Designing a minibinder against Lj965 prophage protein

The binder covers a patch of Lj965 prophage protein made of two strands, their neighbouring loops and one face of a helix. It is a 70-residue minibinder that lays its own first and third strands along those target strands. Structures and binding outcomes here all come from computation, not measurement.

The target, possibly one domain of the protein, is: MDLEKLSDNEVDELIDEAKHFFESFTLNVPLGKFNEDHIVLGESSNLKYVWHGYKGRLDTKYSLHIRFKQNNAHLVRLCINGTRHHNYDGTIVEGNHIHLYRYVNNSIVSYAYPLDDYIFNSNDELENAIEKFLQFVHIRTDKNDTSRQALN

The starting binder is: WRERFGVTREEYERARRYIEENNLSIVEIMVVFTFSPDGGWIRRVVLLLYNEKTGEYHEFVLYEIDSASQ

Backbone model:
Amino acid sequence: MDLEKLSDNEVDELIDEAKHFFESFTLNVPLGKFNEDHIVLGESSNLKYVWHGYKGRLDTKYSLHIRFKQNNAHLVRLCINGTRHHNYDGTIVEGNHIHLYRYVNNSIVSYAYPLDDYIFNSNDELENAIEKFLQFVHIRTDKNDTSRQALN
Amino acid sequence: WRERFGVTREEYERARRYIEENNLSIVEIMVVFTFSPDGGWIRRVVLLLYNEKTGEYHEFVLYEIDSASQ
């Protein structure tokens, strides 16, 4: 598999591959600024990724992505309340979109799609989008079974 | 912040009583995830509180959700 020339099927396989965070960590998602990077491992491929989340102090924009550590190419990037994006083929997507890795005309591009067919919602707060993003790229979060506890 | 963080009335009232009884001020509210390589996560909604008299910070966990499978 050549990370400089992934086919669409290879991209889909890598998105769907089970992954896990390299180390245990605690992630604080405050109301203000958020900027985090964490290493992720693909369980079958043994590829290293960086999971990245960003939100400026202005609470209207945030982004989440996973990129290959080796070449920094983005596999997936979610943009909420971002700028309008112009794809290489002339399609235009508004500020709420998801980018996928595409290899087109001998180059890597980050191709933007509207969110209509994806689990993400432009109204999601960052903390909820984080959970959805981990689900989307199959980073181990395990079960849907949850328990709620009130603590003092 | 109650609506955004999904805090129940009971959880809110417990936090409010704790804050008043200890003369604390609210510094921050945040979602705190704990992730592990073995999978699973814990999601907490946490108040960071401050005591002006002692200069000490306190954390009050409003609730937690454990998605980890064992």

Every edit is in the binder, and each design is compared with the parent sequence, meaning the best one so far. Edits come in threes, so blame or credit for any single one is an inference.

The first design, p.Glu28Val/p.Phe33Leu/p.Ile65Val, is expected to hurt binding. In the parent sequence, first-strand Phe33 lies against target Leu27, Val29, Glu127 and Glu131, and third-strand Ile65 against target Thr146, while Glu28 only grazes the target. Shrinking the first two may leave gaps, but the new complex cannot be placed reliably enough to check.

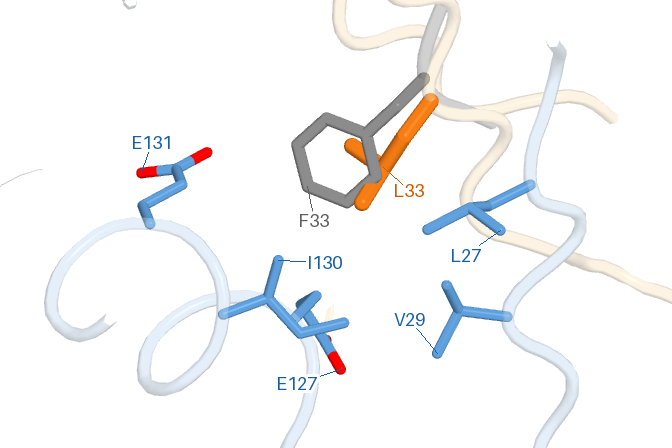
The p.Phe33Leu edit near target Leu27, Val29, Glu127 and Glu131, with the old side chain gray, the new one orange and target residues blue. Each close-up shows one of several predicted models, with close polar atoms joined by dashes; the text counts only contacts that most of the models share.

With p.Glu11Asp/p.Ile29Tyr/p.Glu64Phe, binding is expected to stay about level, so the parent sequence remains. Asp11 in the binder's helix preserves the salt bridge to target Arg148. Phe64 keeps the third strand's backbone bond to target Gln149 and adds packing there, but Tyr29 mostly loses isoleucine's contact with target Leu31. Gain and loss may cancel.

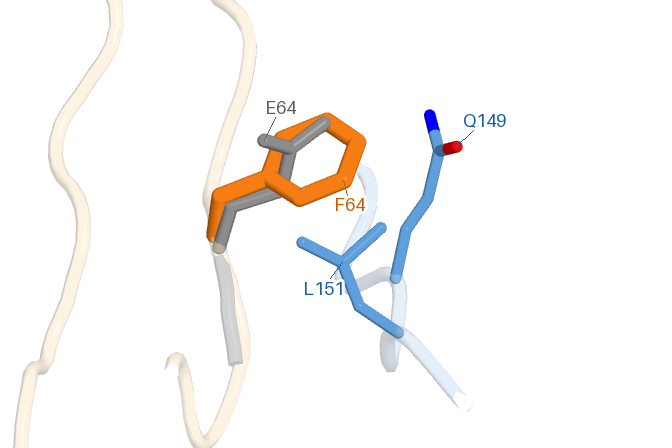
The p.Glu64Phe edit beside target Gln149 and Leu151.

Next, p.Arg4Leu/p.Glu28Val/p.Glu64Tyr is expected to hurt, and no dependable pose emerges. Arg4, in a binder loop, had formed salt bridges with target Asp59, Glu125 and Glu127. Leucine cannot complement that acidic cluster, which makes it a plausible culprit, although p.Glu28Val has now appeared in both unplaced designs.

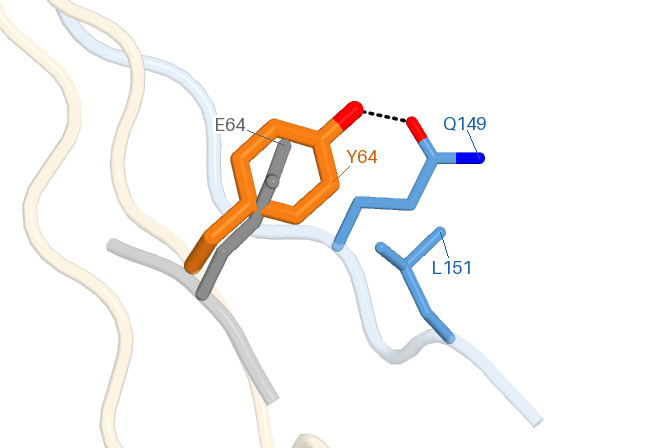
The p.Glu64Tyr edit beside target Gln149 and Leu151.

For p.Arg4Gln/p.Met30Pro/p.Glu64His, the expectation is that binding is hurt, with the binder's position again uncertain. Arg4's charge is gone, and so is the Met30 side chain that rested on target Asn28 and Pro30. Proline also lacks a backbone NH and tends to distort strands, here right beside binder Val31, which pairs with target Val29.

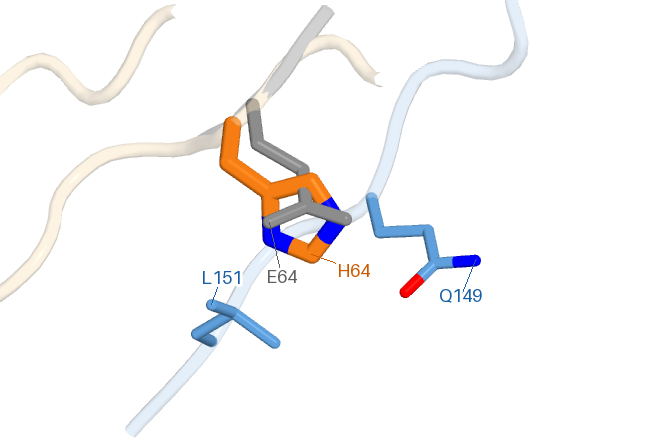
The p.Glu64His edit beside target Gln149 and Leu151.

The combination p.Phe33Trp/p.Pro37Glu/p.Asp38Glu is expected to hurt and gives no trustworthy model. Tryptophan may be too bulky for Phe33's slot between the target's strand and helix. The binder loop also loses Pro37, which sat against target Phe22, Glu23 and Ser24, while Asp38 had only brushed target Arg140.

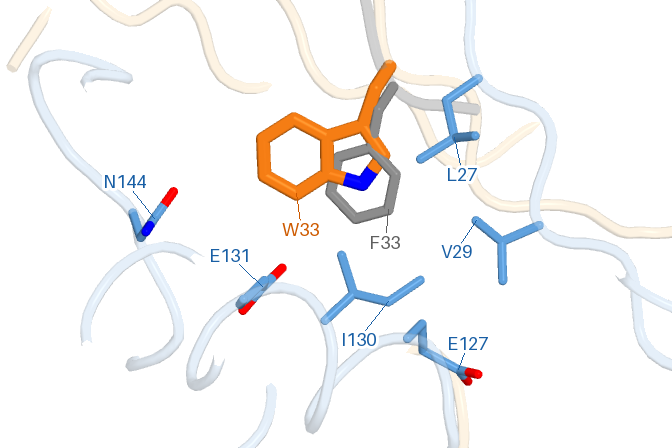
The p.Phe33Trp edit among target Leu27, Val29, Glu127, Ile130 and Glu131.

When the edits are p.Val32Ile/p.Phe33Trp/p.Pro37Lys, they too are expected to hurt, with no settled pose. Val32 had little contact to lose. Since either charge at binder position 37 accompanies the same result, the shared tryptophan or the loss of proline's rigid ring looks a likelier cause than charge.

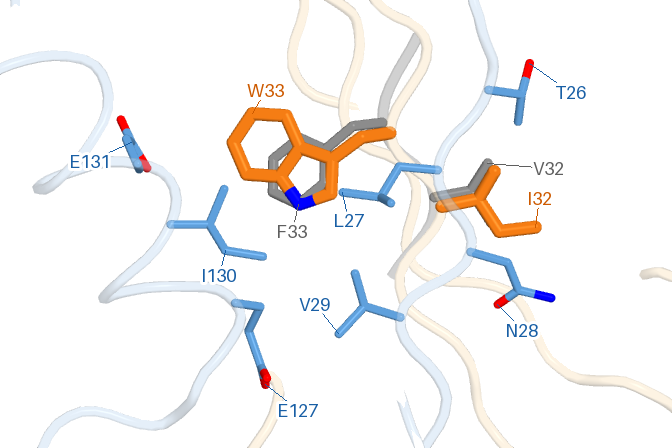
The p.Phe33Trp and p.Val32Ile edits near target Thr26, Leu27, Asn28 and Val29.

The design p.Tyr63Val/p.Glu64Gln/p.Gln70Asn is expected to help greatly and becomes the parent sequence. Gln64 retains the backbone bond to target Gln149 and packs on both that residue and Leu151. Val63 largely gives up tyrosine's contact with target Arg148, and position 70 makes no lasting contact in either form. Farther away, binder Ser36 gains a hydrogen bond to target Ser24, and Pro37 reaches target Phe21. A smaller neighbour and a neutral amide may let the strand settle better, though the local contacts hardly explain so large a gain.

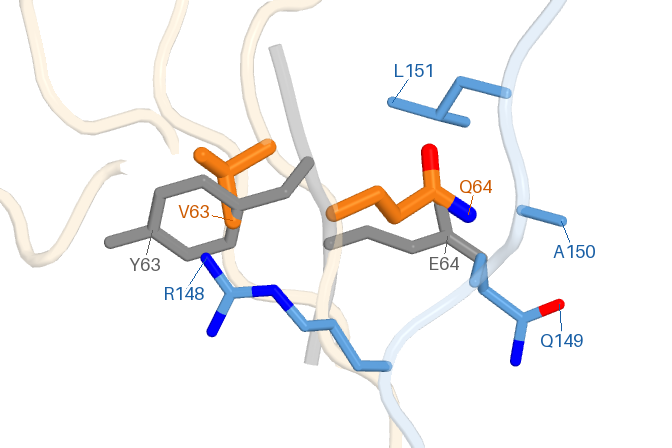
The p.Glu64Gln and p.Tyr63Val edits along target Arg148, Gln149, Ala150 and Leu151.

Introducing p.Val7Leu/p.Arg14Pro/p.Val31Met is expected to hurt badly. Leu7 remains peripheral, and Met31 keeps valine's backbone pairing with target Val29 and its contact with Glu127. Pro14 touches target Asn152 where arginine lay on Leu151, and proline within a helix is likely to disturb it. The distant contacts from binder Ser36 to target Ser24 and Pro37 to target Phe21 also disappear.

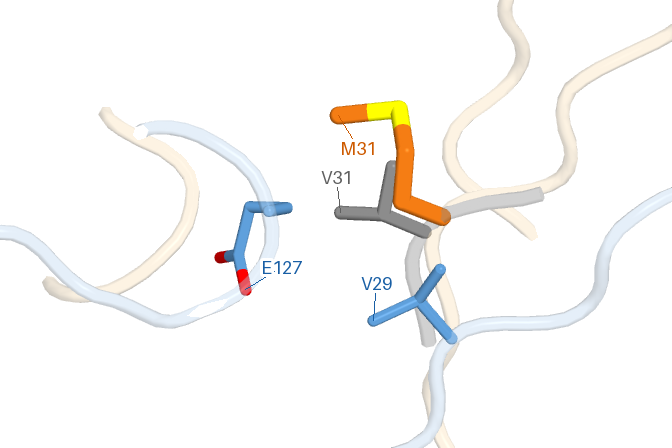
The p.Val31Met edit beside target Val29 and Glu127.

As for p.Gly40Ser/p.Trp41Tyr/p.Asp66Val, it is expected to help, and all three edits carry forward. On the second strand, Trp41 had leaned on target Thr141, Asp142 and Thr146. Tyr41 keeps Thr146, meets Lys143 and both packs against and hydrogen bonds to Glu131 in the target helix, a dual role that suits a ring bearing a hydroxyl. Val66, a good strand former, preserves the backbone bond to target Ser147. It loses aspartate's hydrogen bond to target Gln149, but binder Gln64 now supplies one. Ser40, like glycine, scarcely reaches the target.

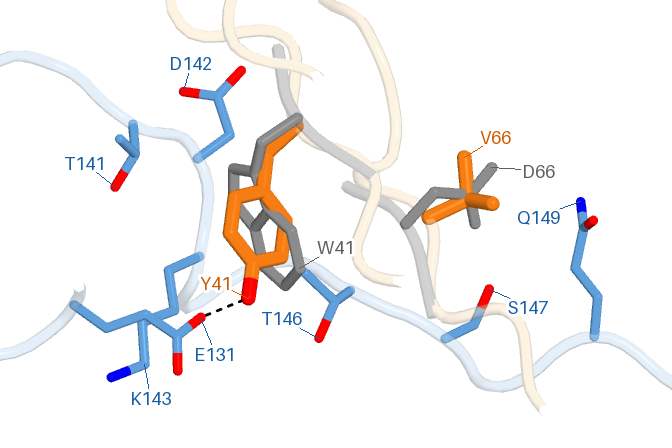
The p.Trp41Tyr and p.Asp66Val edits near target Glu131, Lys143, Thr146, Ser147 and Gln149.

Binding is expected to be hurt severely by p.Phe5Glu/p.Val31Asn/p.Val63Phe. Glu5 replaces a lightly engaged loop residue with a negative charge close to target Glu127, probably causing repulsion. Asn31 adds a hydrogen bond to that same glutamate and Phe63 packs on target Arg148, but these extra contacts do not compensate. Binder Tyr41 also stops packing on target Glu131.

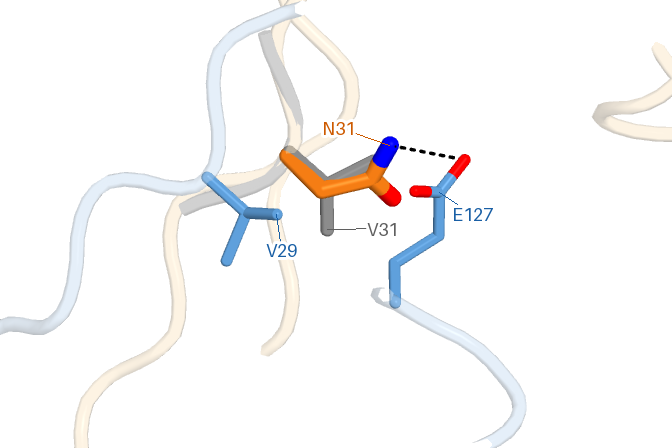
The p.Val31Asn edit beside target Val29 and Glu127.

Changing the parent sequence by p.Arg4Gln/p.Arg14Gln/p.Ser40Glu is expected to hurt a great deal. Gln4 still touches target Glu125 but forfeits the salt bridges to it and Glu127. Gln14 loses arginine's hold on target Leu151 and Asn152, and Glu40 only skims target Asp142. Removing two positive charges and adding a negative one probably suits this acidic surface poorly.

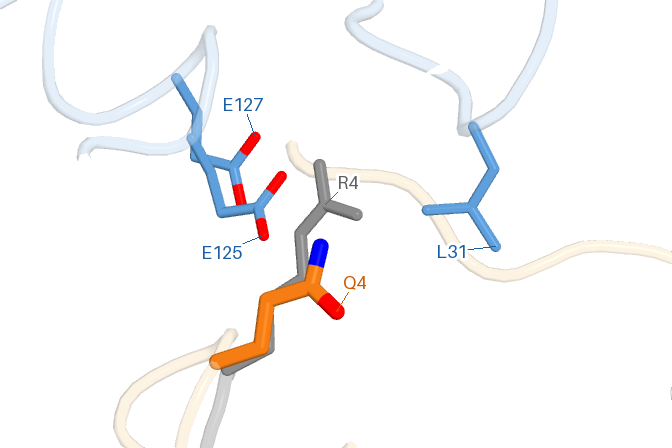
The p.Arg4Gln edit near target Leu31, Glu125 and Glu127.

The set p.Thr34Asn/p.Ser36Glu/p.Val66Ile is expected to hurt. On the first strand, Asn34 gains a hydrogen bond to target Thr26, and Glu36 maintains the one to Ser24. Ile66 still pairs with target Ser147 but no longer packs on Gln149, and binder Tyr41 loses its packing on target Glu131 and Thr146. The lost packing may outweigh the new polar contact.

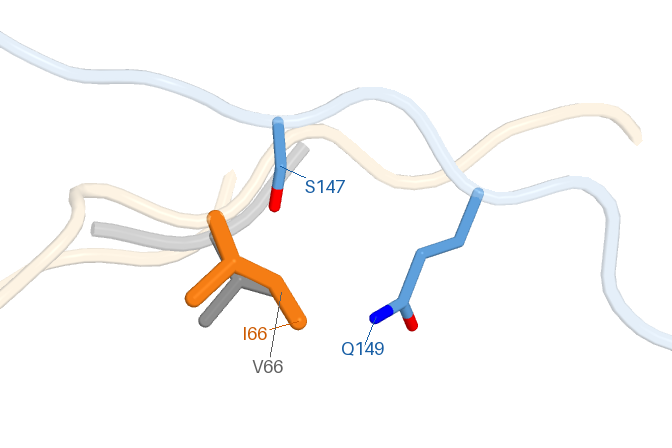
The p.Val66Ile edit beside target Ser147 and Gln149.

Taken together, p.Pro37Thr/p.Arg43Tyr/p.Val66Thr are expected to hurt. Second-strand Arg43 had a hydrogen bond to target Asn128 and a salt bridge to Glu131, and tyrosine supplies neither. Thr37 bonds to target Ser24 through the backbone but loses proline's contact with Phe21. Thr66 adds a hydrogen bond to target Gln149 while binder Gln64 loses its own, so that looks like a mere exchange.

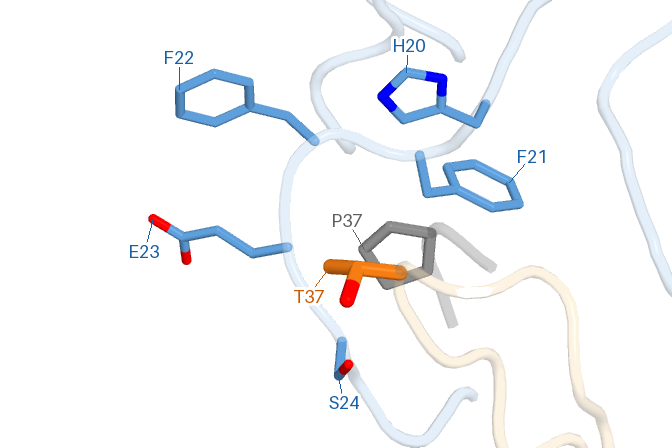
The p.Pro37Thr edit near target Phe21, Phe22, Glu23 and Ser24.

With p.Val32Met/p.Pro37Asp/p.Tyr41Ser, the edits are expected to hurt markedly. Met32 picks up packing on target Thr26 and Asn28, but Asp37 trades all of proline's packing for a backbone bond to target Ser24. Ser41 bonds to the backbone of target Thr141 and is too short to span Glu131, Lys143 and Thr146 as tyrosine did. Losing both rings probably leaves this end of the interface underfilled.

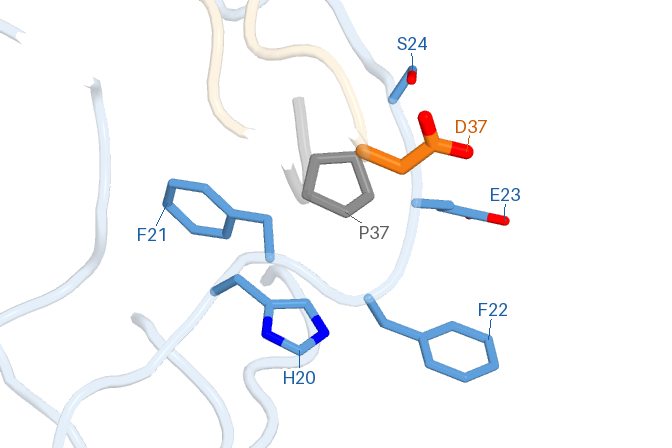
The p.Pro37Asp edit near target Phe21, Phe22, Glu23 and Ser24.

The design p.Arg43Lys/p.Val66Met/p.Ala68Leu is expected to make little difference and is not kept. Lys43 preserves the salt bridge to target Glu131 without the bond to Asn128, suggesting that charge matters more here. Met66 keeps valine's contacts with target Ser147 and Gln149. In the binder's tail, Leu68 adds packing on target Asp145, Thr146 and Ser147, which may offset small losses elsewhere.

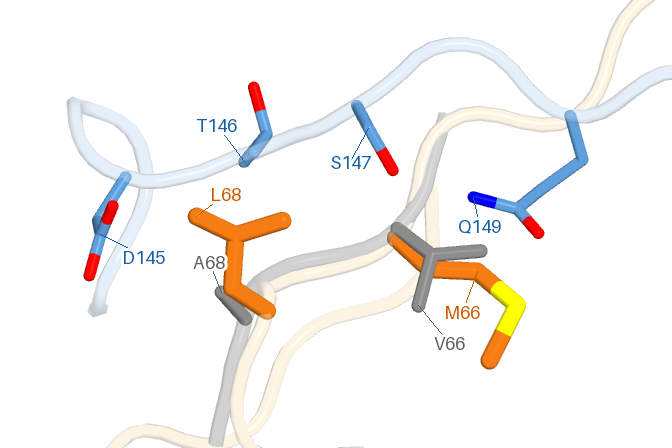
The p.Val66Met and p.Ala68Leu edits along target Asp145, Thr146, Ser147 and Gln149.

Making p.Pro37Leu/p.Val66Arg/p.Ser67Tyr is expected to hurt. Leu37 touches target Glu23 but misses Phe21, so hydrophobicity alone does not seem to replace proline's shape. Arg66 keeps the backbone pairing while losing the packing on target Gln149. Tyr67 meets target Lys143 where serine met Asp142, and binder Gly39 loses its backbone bond to that aspartate.

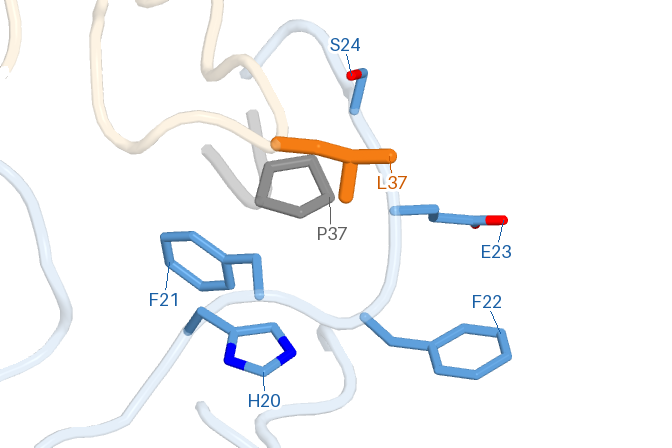
The p.Pro37Leu edit near target Phe21, Phe22, Glu23 and Ser24.

For p.Phe5Ile/p.Gln64Met/p.Ile65Val, binding is expected to be hurt substantially. Met64 keeps the backbone pairing and the contact with target Leu151 but cannot reproduce glutamine's side-chain hydrogen bond to Gln149. Val65 still touches target Thr146 and Arg148, and Ile5 loses phenylalanine's faint contacts. These modest changes do not fully account for the drop, although binder Arg14, Met30 and Tyr41 also shed packing.

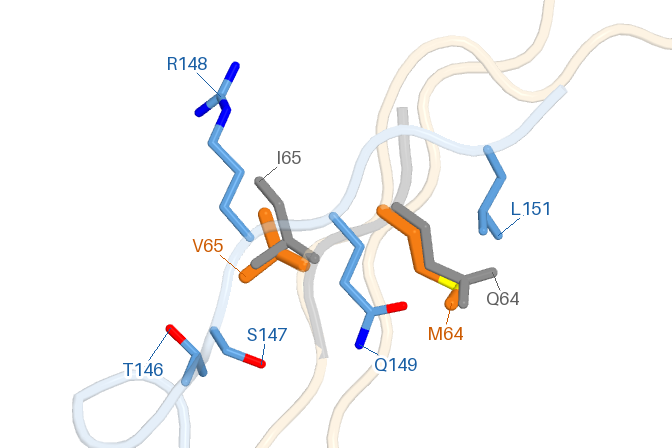
The p.Gln64Met and p.Ile65Val edits along target Thr146, Arg148, Gln149 and Leu151.

The best design overall carries p.Gly40Ser/p.Trp41Tyr/p.Tyr63Val/p.Glu64Gln/p.Asp66Val/p.Gln70Asn. Its interface is modelled with confidence, and it is predicted to bind far better than the start.

Its sequence is: WRERFGVTREEYERARRYIEENNLSIVEIMVVFTFSPDGSYIRRVVLLLYNEKTGEYHEFVLVQIVSASN

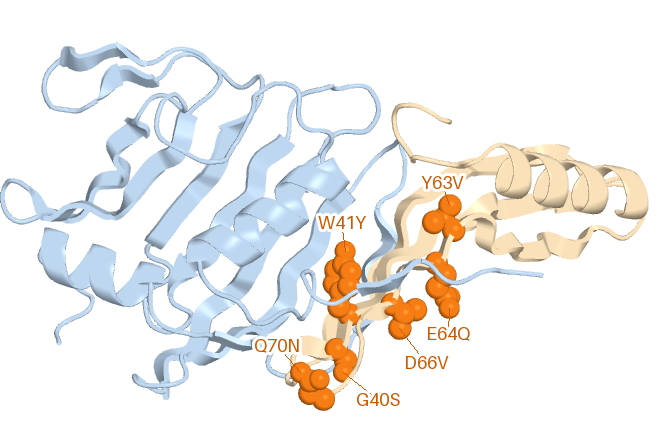
The whole final complex, with the target pale blue, the binder pale orange and side chains that differ from the start as orange spheres.

On this target, the predictions favor a binder that pairs backbones with both strands: binder positions 31, 33 and 35 with target Val29, Leu27 and Phe25, and positions 64, 66 and 68 with target Gln149, Ser147 and Asp145. Binder Phe33 and the never-edited Phe35 cover the hydrophobic patch around target Leu27, with Pro37 against target Phe21. Tyrosine at 41 and glutamine at 64 combine packing with hydrogen bonds to target Glu131 and Gln149. Valine suits 63 and 66, and methionine appears tolerated at 66.

They also favor complementary charges: arginine at binder position 4 for target Glu125 and Glu127, arginine or lysine at 43 for Glu131, and an acid at 11 for Arg148, with binder Arg14 lying along target Leu151 and Asn152. Bearing in mind that no edit was tested alone, they argue against removing those arginines without good substitutes, placing an acid near target Glu127, resizing Phe33, replacing Pro37, shrinking Tyr41, or putting proline inside the binder's helix or pairing strand.